# Tuning a minibinder against a DUF4878 protein

The target is a DUF4878 domain-containing protein from the Chryseobacterium group.

Target sequence: MMKKKLLILLLSIFYTFSFSQNNYENTIKKDLTSFVQNMRSKDMDKAVEHIYPKYFNVVSKEQMKKILNLTYNNPAIKTTILDFKVLDVEKPEKINNEFFSFTNYRFKMNLKIDWTSFPNNQQIKAQISDGLYKKFGKENVIYSLKQDDYIINAKMKACAVSNNGNEWKFVIIDKNYKPELAKVLPEKILNKF

Starting binder: MNELFKFSVKQYKELYKFFKKEKEITAKEAVRIAELNGGLFHLVDHIFNKEELKEFYKEVKKD

Predicted structure:
């Protein structure tokens, strides 16, 4: 039978080691993956539950569902998420009572436009193609003549926010939208992008 | 204005009318929030020049 002091020491070492194995990277990856999977399955009721709740002071949850449905359930613009990967997760920073972490991810998507909305208009197709090249980079956009669609590699950044370090909600990050993001994120976070 | 401009106005006008029912918001704010959170429809800034964007937001605001 081990001495009580040795057993207590072993339990303390095990407890400390088990605590240090918990990390934000696993929980952020899990929650972001769930968010994207709900988007991929086009379940916007579930998808909006992954958005940082403070955002709903700016636009309601119903308004956000409308945005997501316009984007991913648009009958004129069929979008299919083909692949998703978390690239890296930054160490969270505590600001007030919340943790904030930048998370880089990518997804591959198929974009198929219903050209019957623009019959016999090669100029419109060229404008859309040029817009996609400017937004995503020409090397990240592949047009298939045979399928008459696009494959797009989108590199994205999100801010993961949590009050407990285990459950994370997200805000999409884009430096061109700082005025809009200033309504949601603290200034210290805004200054990092 | 071409067919892409008219199509874009139609899409965002319905969105803007939905948004303003619940909160005071400008057409520009509504469109930019939708583009940020929609991701793929972040094309208006890449397709239209500065003068076209002014006209776009004006048209989205119209009844």
């Amino acid at each position: 039978m081990m001495k009580k002091k040795l057993l207590i020491l072993l339990l303390s070492i095990f407890y400390t080691f088990s605590f240090s194995q918990n990390n934000y990277e696993n929980t952020i990856k899990k929650d972001l993956t769930s968010f994207v999977q709900n988007m991929r399955s086009k379940d916007m009721d579930k998808a909006v539950e992954h958005i940082y709740p403070k955002y709903f002071n700016v636009v309601s949850k119903e308004q956000m569902k409308k945005i997501l449905n316009l984007t991913y359930n648009n009958p004129a613009i069929k979008t299919t998420i083909l692949d998703f990967k978390v690239l890296d997760v930054e160490k969270p920073e505590k600001i007030n009572n919340e943790f904030f972490s930048f998370t880089n991810y990518r997804f591959k998507m198929n974009l198929k436009i219903d050209w019957t909305s623009f019959p016999n208009n090669q100029q419109i197709k060229a404008q859309i193609s040029d817009g996609l090249y400017k937004k995503f980079g020409k090397e990240n956009v592949i047009y298939s003549l045979k399928q008459d669609d696009y494959i797009i590699n989108a590199k994205m950044k999100a801010c993961a926010v949590s009050n407990n370090g285990n459950e994370w909600k997200f805000v999409i990050i884009d430096k061109n939208y700082k005025p809009e993001l200033a309504k949601v994120l603290p200034e210290k976070i805004l200054n990092k992008f | 204005m071409n067919e892409l401009f008219k199509f874009s106005v139609k899409q965002y006008k319905e969105l803007y009318k939905f948004f303003k029912k619940e909160k005071e918001i400008t057409a520009k704010e509504a469109v930019r929030i939708a583009e940020l959170n929609g991701g793929l429809f972040h094309l208006v800034d890449h397709i239209f020049n500065k003068e076209e964007l002014k006209e776009f937001y004006k048209e989205v605001k119209k009844d």

Every structure and binding change here comes from a computational model that assesses predicted interfaces, with nothing measured.

## The two helices and their connecting loop

The first step puts serine in place of the binder's Asn37, and the calculation strongly disfavors it. Asn37, on the second helix, hydrogen-bonds to the target's Tyr55 and touches Met64. The variant has no reliable docked structure, perhaps because serine is too short to reach these partners. The starting design remains the reference, the best so far, on which each step builds.

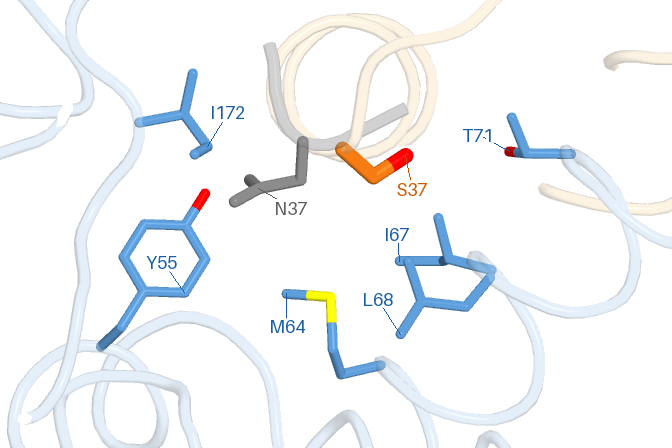
Serine (orange) in place of Asn37 (gray), near target Tyr55 and Met64 (blue). The close-ups each come from a single predicted structure, whose polar contacts are dashed; a bond that most other predictions lack is treated as absent in the text.

Next come leucine in place of Phe7 and isoleucine in place of Leu36, together predicted to diminish binding sharply. Phe7 rests on the target's Ala76 and Phe118, and Leu36 on its Ile172, Tyr177 and Leu181. The model cannot place the variant confidently, and either mutation could be responsible.

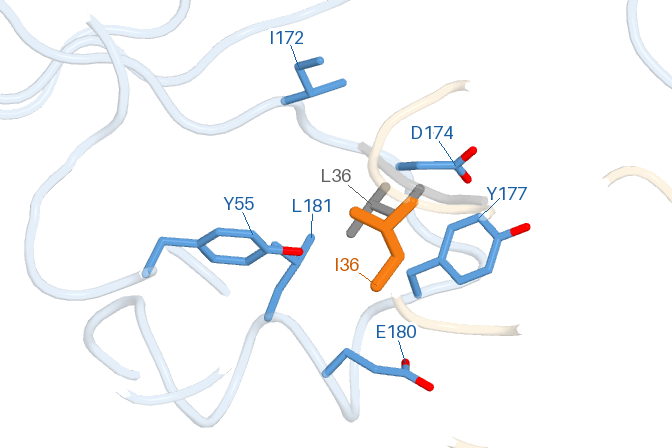
Isoleucine in place of Leu36, near target Ile172, Tyr177 and Leu181.

With tryptophan in place of Lys23 and glutamine in place of Arg32, the design is far less likely to bind, by the model. Lys23, in the connecting loop, hydrogen-bonds to the target backbone at Asn57 and Val58. Arg32 does so at Asn176 and forms a salt bridge with Glu180. Both positive charges go at once, and no dependable complex emerges to separate their effects.

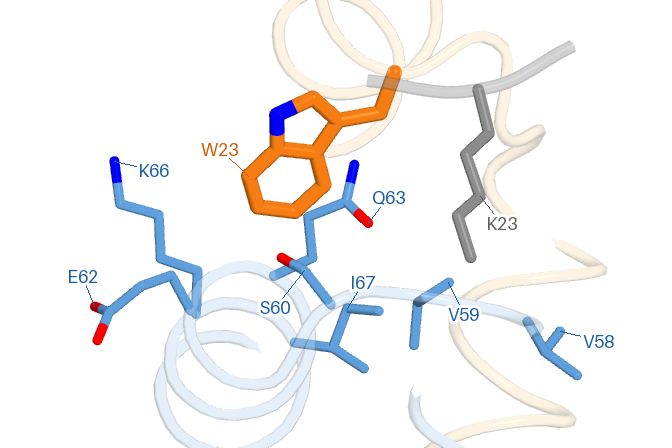
Tryptophan in place of Lys23, near target Val58, Val59 and Ser60.

Isoleucine in place of Phe7, alone, is heavily disfavored by the calculation. Docking is again uncertain, suggesting that a smaller aliphatic side chain cannot replace the ring against the target's Ala76 and Phe118.

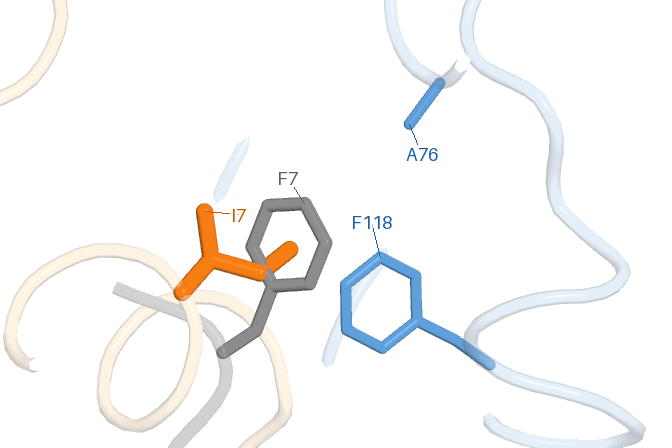
Isoleucine in place of Phe7, overlaid on the earlier pose beside target Ala76 and Phe118.

## The loop after the second helix, and the first helix

Leucine in place of Ser8, with tryptophan in place of His42, is predicted to boost binding. Position 8 has no consistent target contact either way. His42 made a backbone hydrogen bond to the target's Lys135, whereas Trp42 leans on Ile77, and the binder's Phe41 now reaches target Leu111. Added hydrophobic contact may help, though neither mutation is isolated. Both enter the reference.

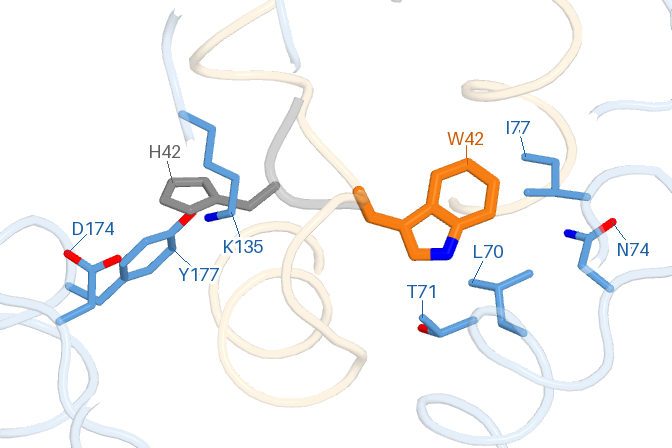
Tryptophan in place of His42, near target Ile77 and Lys135.

The model rates leucine in place of Phe41 as less likely to bind. The ring spans the target's Thr71, Ile77, Thr79 and Leu111, while leucine keeps only Ile77, apparently underfilling this patch.

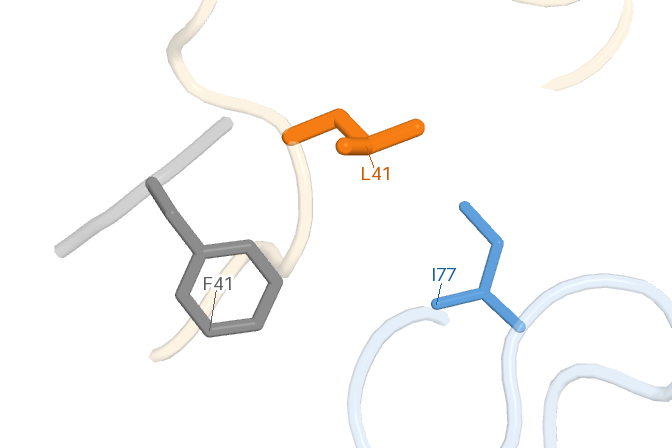
Leucine in place of Phe41 beside target Ile77, with the old binder overlaid on the new pose.

Methionine in place of Leu4 is disfavored by the calculation. It retains the target's Phe118, Ile124 and Ile128 but loses Gln127. Leucine's branched shape may fit better than a flexible, unbranched chain.

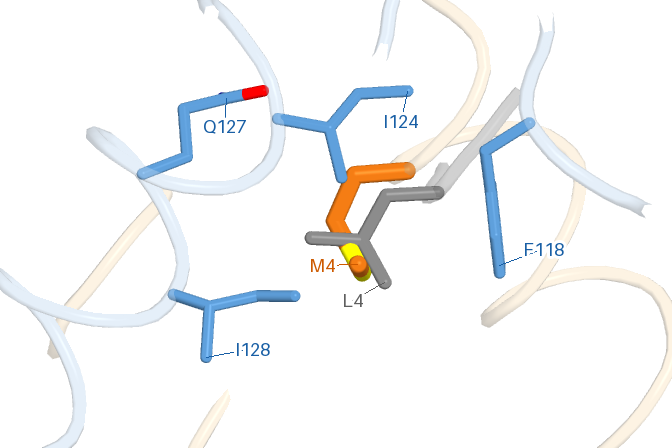
Methionine in place of Leu4, among target Phe118, Ile124, Gln127 and Ile128.

Isoleucine in place of Leu40 is predicted to diminish binding greatly. Leu40 nestles against the target's Phe107, Phe136 and Met156, and the variant finds no convincing placement. Branching closer to the backbone may distort this loop.

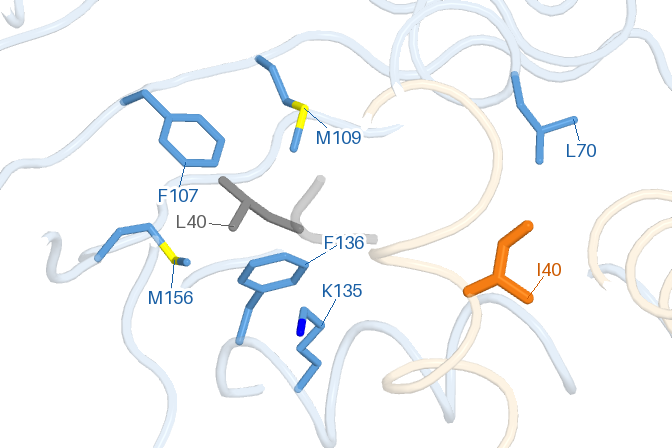
Isoleucine in place of Leu40, overlaid on the earlier pose near target Phe107, Phe136 and Met156.

Tyrosine in place of Phe19 leaves the design much less likely to bind, by the model. The ring still meets the target's Val59 and Gln63, but loses Ile67 and the backbone hydrogen bond to Gln63. The binder's Lys23 also loses its hydrogen bonds to the target backbone. The added hydroxyl probably displaces this end of the first helix.

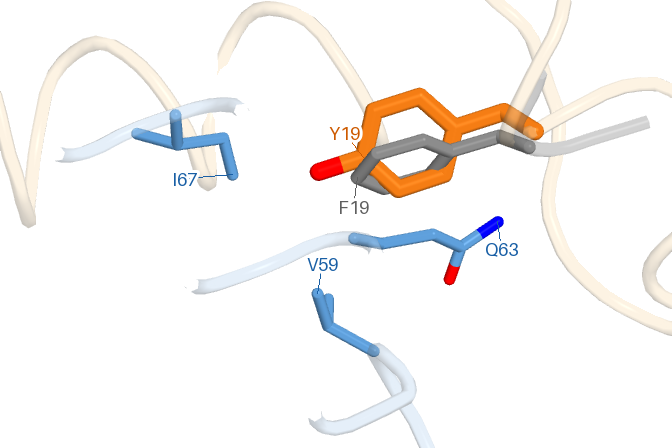
Tyrosine in place of Phe19, beside target Val59, Gln63 and Ile67.

## The second helix and the binder's ends

The calculation disfavors leucine in place of Asn37. It keeps contact with the target's Tyr55 and Met64 and adds Ile67, but cannot hydrogen-bond to Tyr55. Since serine fares worse still, the site seems to need both reach and polarity.

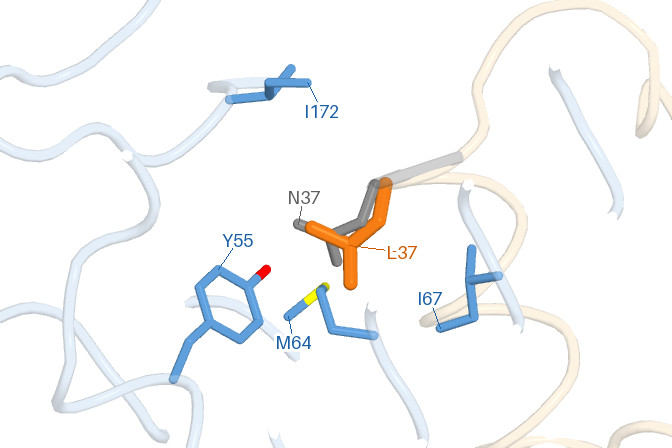
Leucine in place of Asn37, near target Tyr55, Met64 and Ile67.

Alanine in place of Ile47 is favored by the calculation and joins the reference. Either residue hydrogen-bonds to the target's Gln127 through its backbone, so local contacts do not explain the gain. The smaller side chain may let the loop resettle: binder Leu40 trades target Phe107 for Leu70 and a backbone hydrogen bond to Thr71, and binder Trp42 trades Ile77 for Lys135.

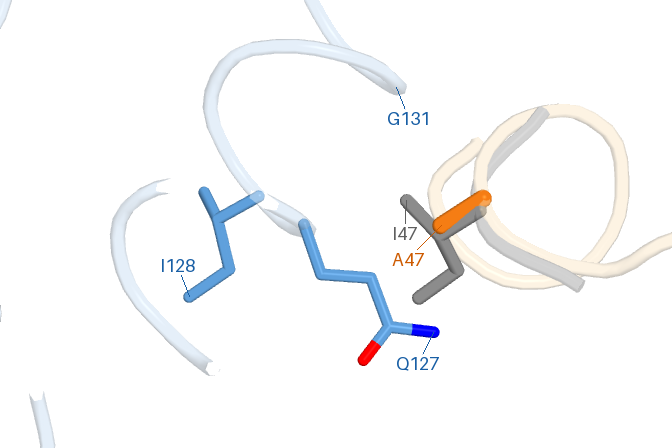
Alanine in place of Ile47, near target Gln127, Ile128 and Gly131.

Proline in place of Ala34 brings a steep drop in predicted binding. Alanine sits against the target's Ile67, while proline only grazes Tyr55 and Tyr177, and distant contacts vanish too. Lacking a backbone amide hydrogen, proline probably disrupts the second helix.

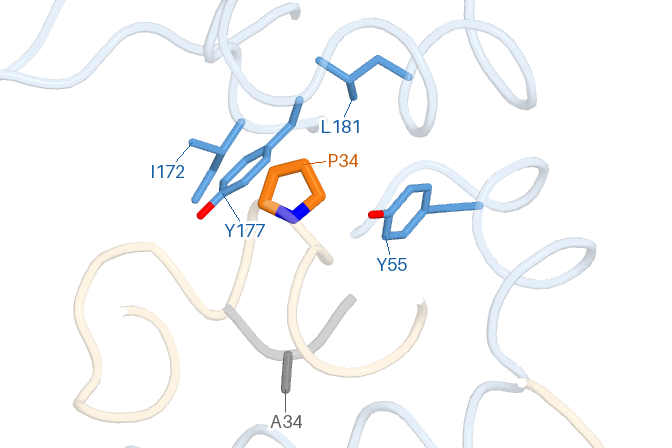
Proline in place of Ala34 near target Tyr55 and Tyr177, with the old binder overlaid on the new pose.

The calculation strongly disfavors lysine in place of Leu4 combined with lysine in place of Arg32. The former brings charge to the target's hydrophobic Ile124 and Ile128. The latter keeps its charge but loses the guanidinium group suited to engaging target Asn176 and Glu180. With no trustworthy complex, the blame cannot be divided.

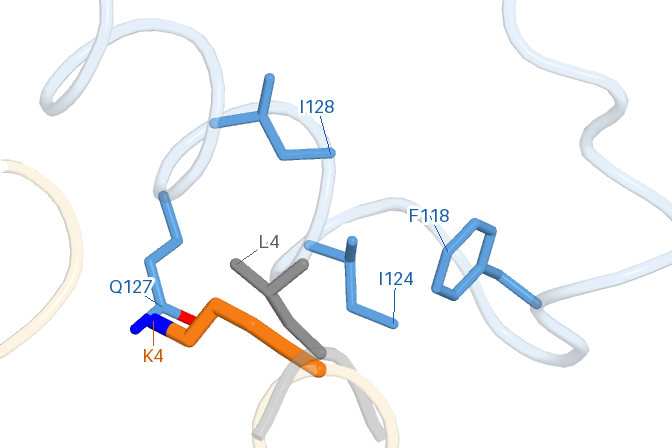
Lysine in place of Leu4, overlaid on the earlier pose near target Ile124, Gln127 and Ile128.

Phenylalanine in place of Leu15 leaves predicted binding essentially unchanged, so the reference stands. The ring keeps the target's Lys66 and Ile67 and adds Leu70. However, binder Gln11 loses Leu70 and binder Phe18 loses Glu62 and Gln63, which may cancel the gain.

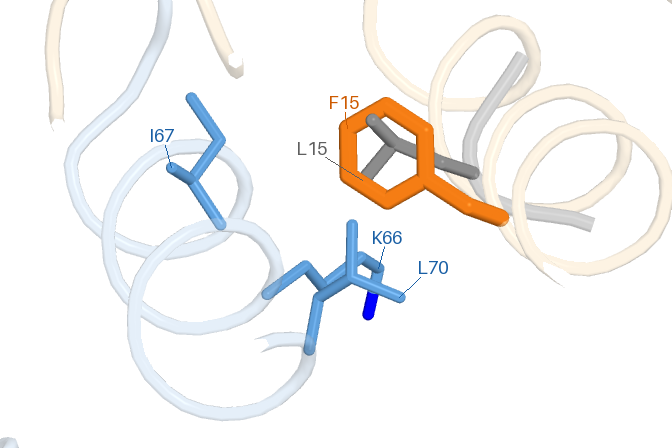
Phenylalanine in place of Leu15, against target Lys66, Ile67 and Leu70.

## Around the target's Lys135, Tyr55 and Tyr177

Aspartate in place of Phe41 is predicted to diminish binding. It forms a salt bridge with the target's Lys135 but abandons Thr71, Ile77, Thr79, Met109 and Leu111. As with leucine here, losing the ring's broad coverage seems costly.

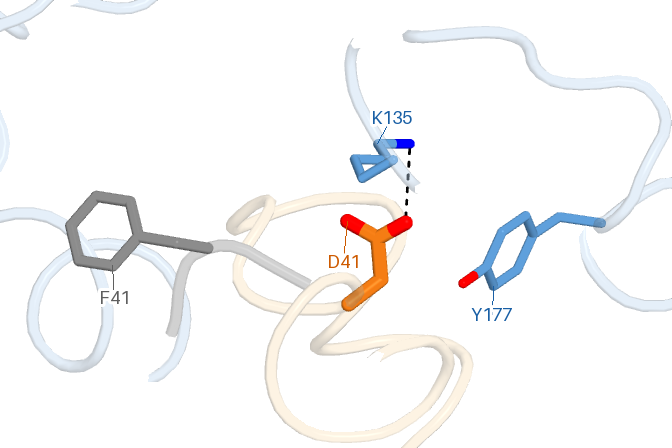
Aspartate in place of Phe41 near target Lys135 and Tyr177, with the old binder overlaid on the new pose.

Histidine in place of Leu36 makes the design more likely to bind, by the model, and is carried forward. Leucine offered only nonpolar contact with the target's Ile172, Tyr177 and Leu181. Histidine keeps Tyr177 and Leu181, lies against Tyr55, and hydrogen-bonds to both Tyr55 and the Ile172 backbone. A polar ring appears to suit this tyrosine-lined site.

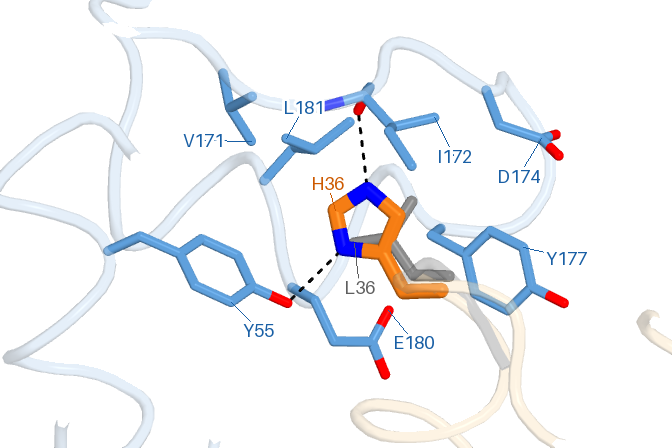
Histidine in place of Leu36, among target Tyr55, Ile172, Tyr177 and Leu181.

Phenylalanine in place of Trp42 is disfavored by the calculation. In the reference, tryptophan now spans the target's Lys135, Phe136, Met156 and Tyr177. Phenylalanine reaches only Lys135 and Phe136, suggesting that the larger ring system matters.

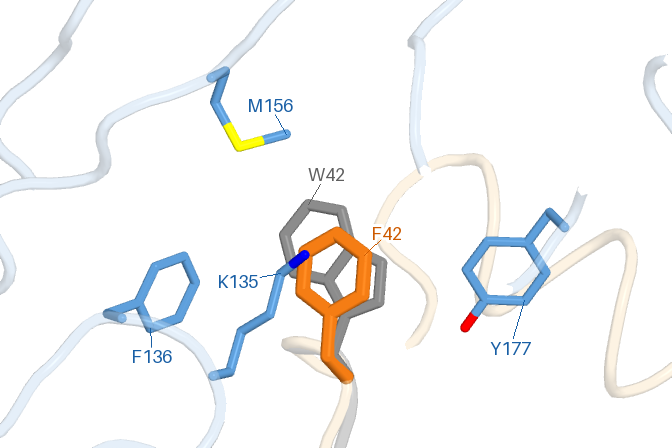
Phenylalanine in place of Trp42, near target Lys135, Phe136, Met156 and Tyr177.

Tyrosine in place of His36 is about as likely to bind, by the model, and histidine stays. Tyrosine gives up the hydrogen bonds but still touches the target's Tyr55, Tyr177 and Leu181, and adds Glu180. Ring contact may therefore matter as much as those particular bonds.

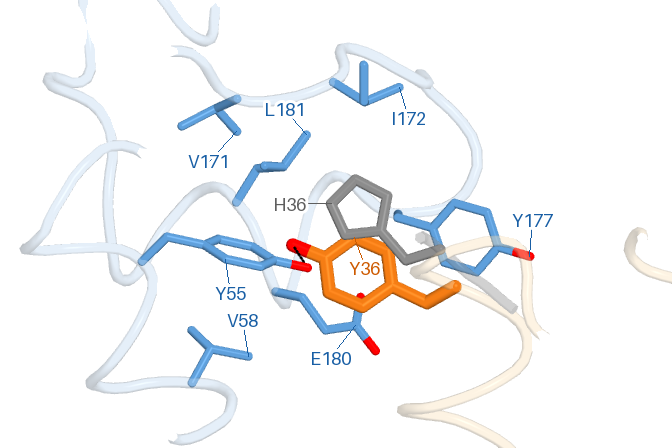
Tyrosine in place of His36, among target Tyr55, Tyr177, Glu180 and Leu181.

## What the target wants

The best design carries Leu8, His36, Trp42 and Ala47. Its interface is confidently modelled, and it is predicted to bind far better than the starting binder.

Final binder: MNELFKFLVKQYKELYKFFKKEKEITAKEAVRIAEHNGGLFWLVDHAFNKEELKEFYKEVKKD

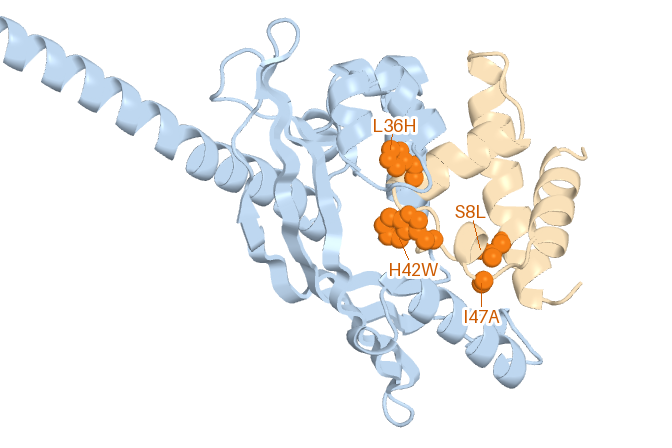
The final complex, with the target pale blue, the binder pale orange and the mutated side chains as orange spheres.

On the binder's first helix, the predictions favor Leu4 against target Ile124 and Ile128, Phe7 against Phe118, and Phe19 against Val59 and Ile67. Position 15 accepts leucine or phenylalanine.

On the second helix, they favor Ala34, histidine or tyrosine at position 36 between the target's tyrosines, and Asn37 bonded to target Tyr55. Binder Lys23 and Arg32 supply polar contacts, though neither is tested alone.

In the following loop, they favor Leu40, Phe41 across the target patch around Ile77, Trp42 against target Phe136 and Met156, and a small residue at position 47.

The predictions argue against shrinking the rings at binder positions 7, 41 and 42, adding a hydroxyl at 19, putting proline at 34, or trading hydrophobic coverage for a salt bridge at 41. Even swaps as conservative as isoleucine in place of Leu40 can carry a large predicted cost.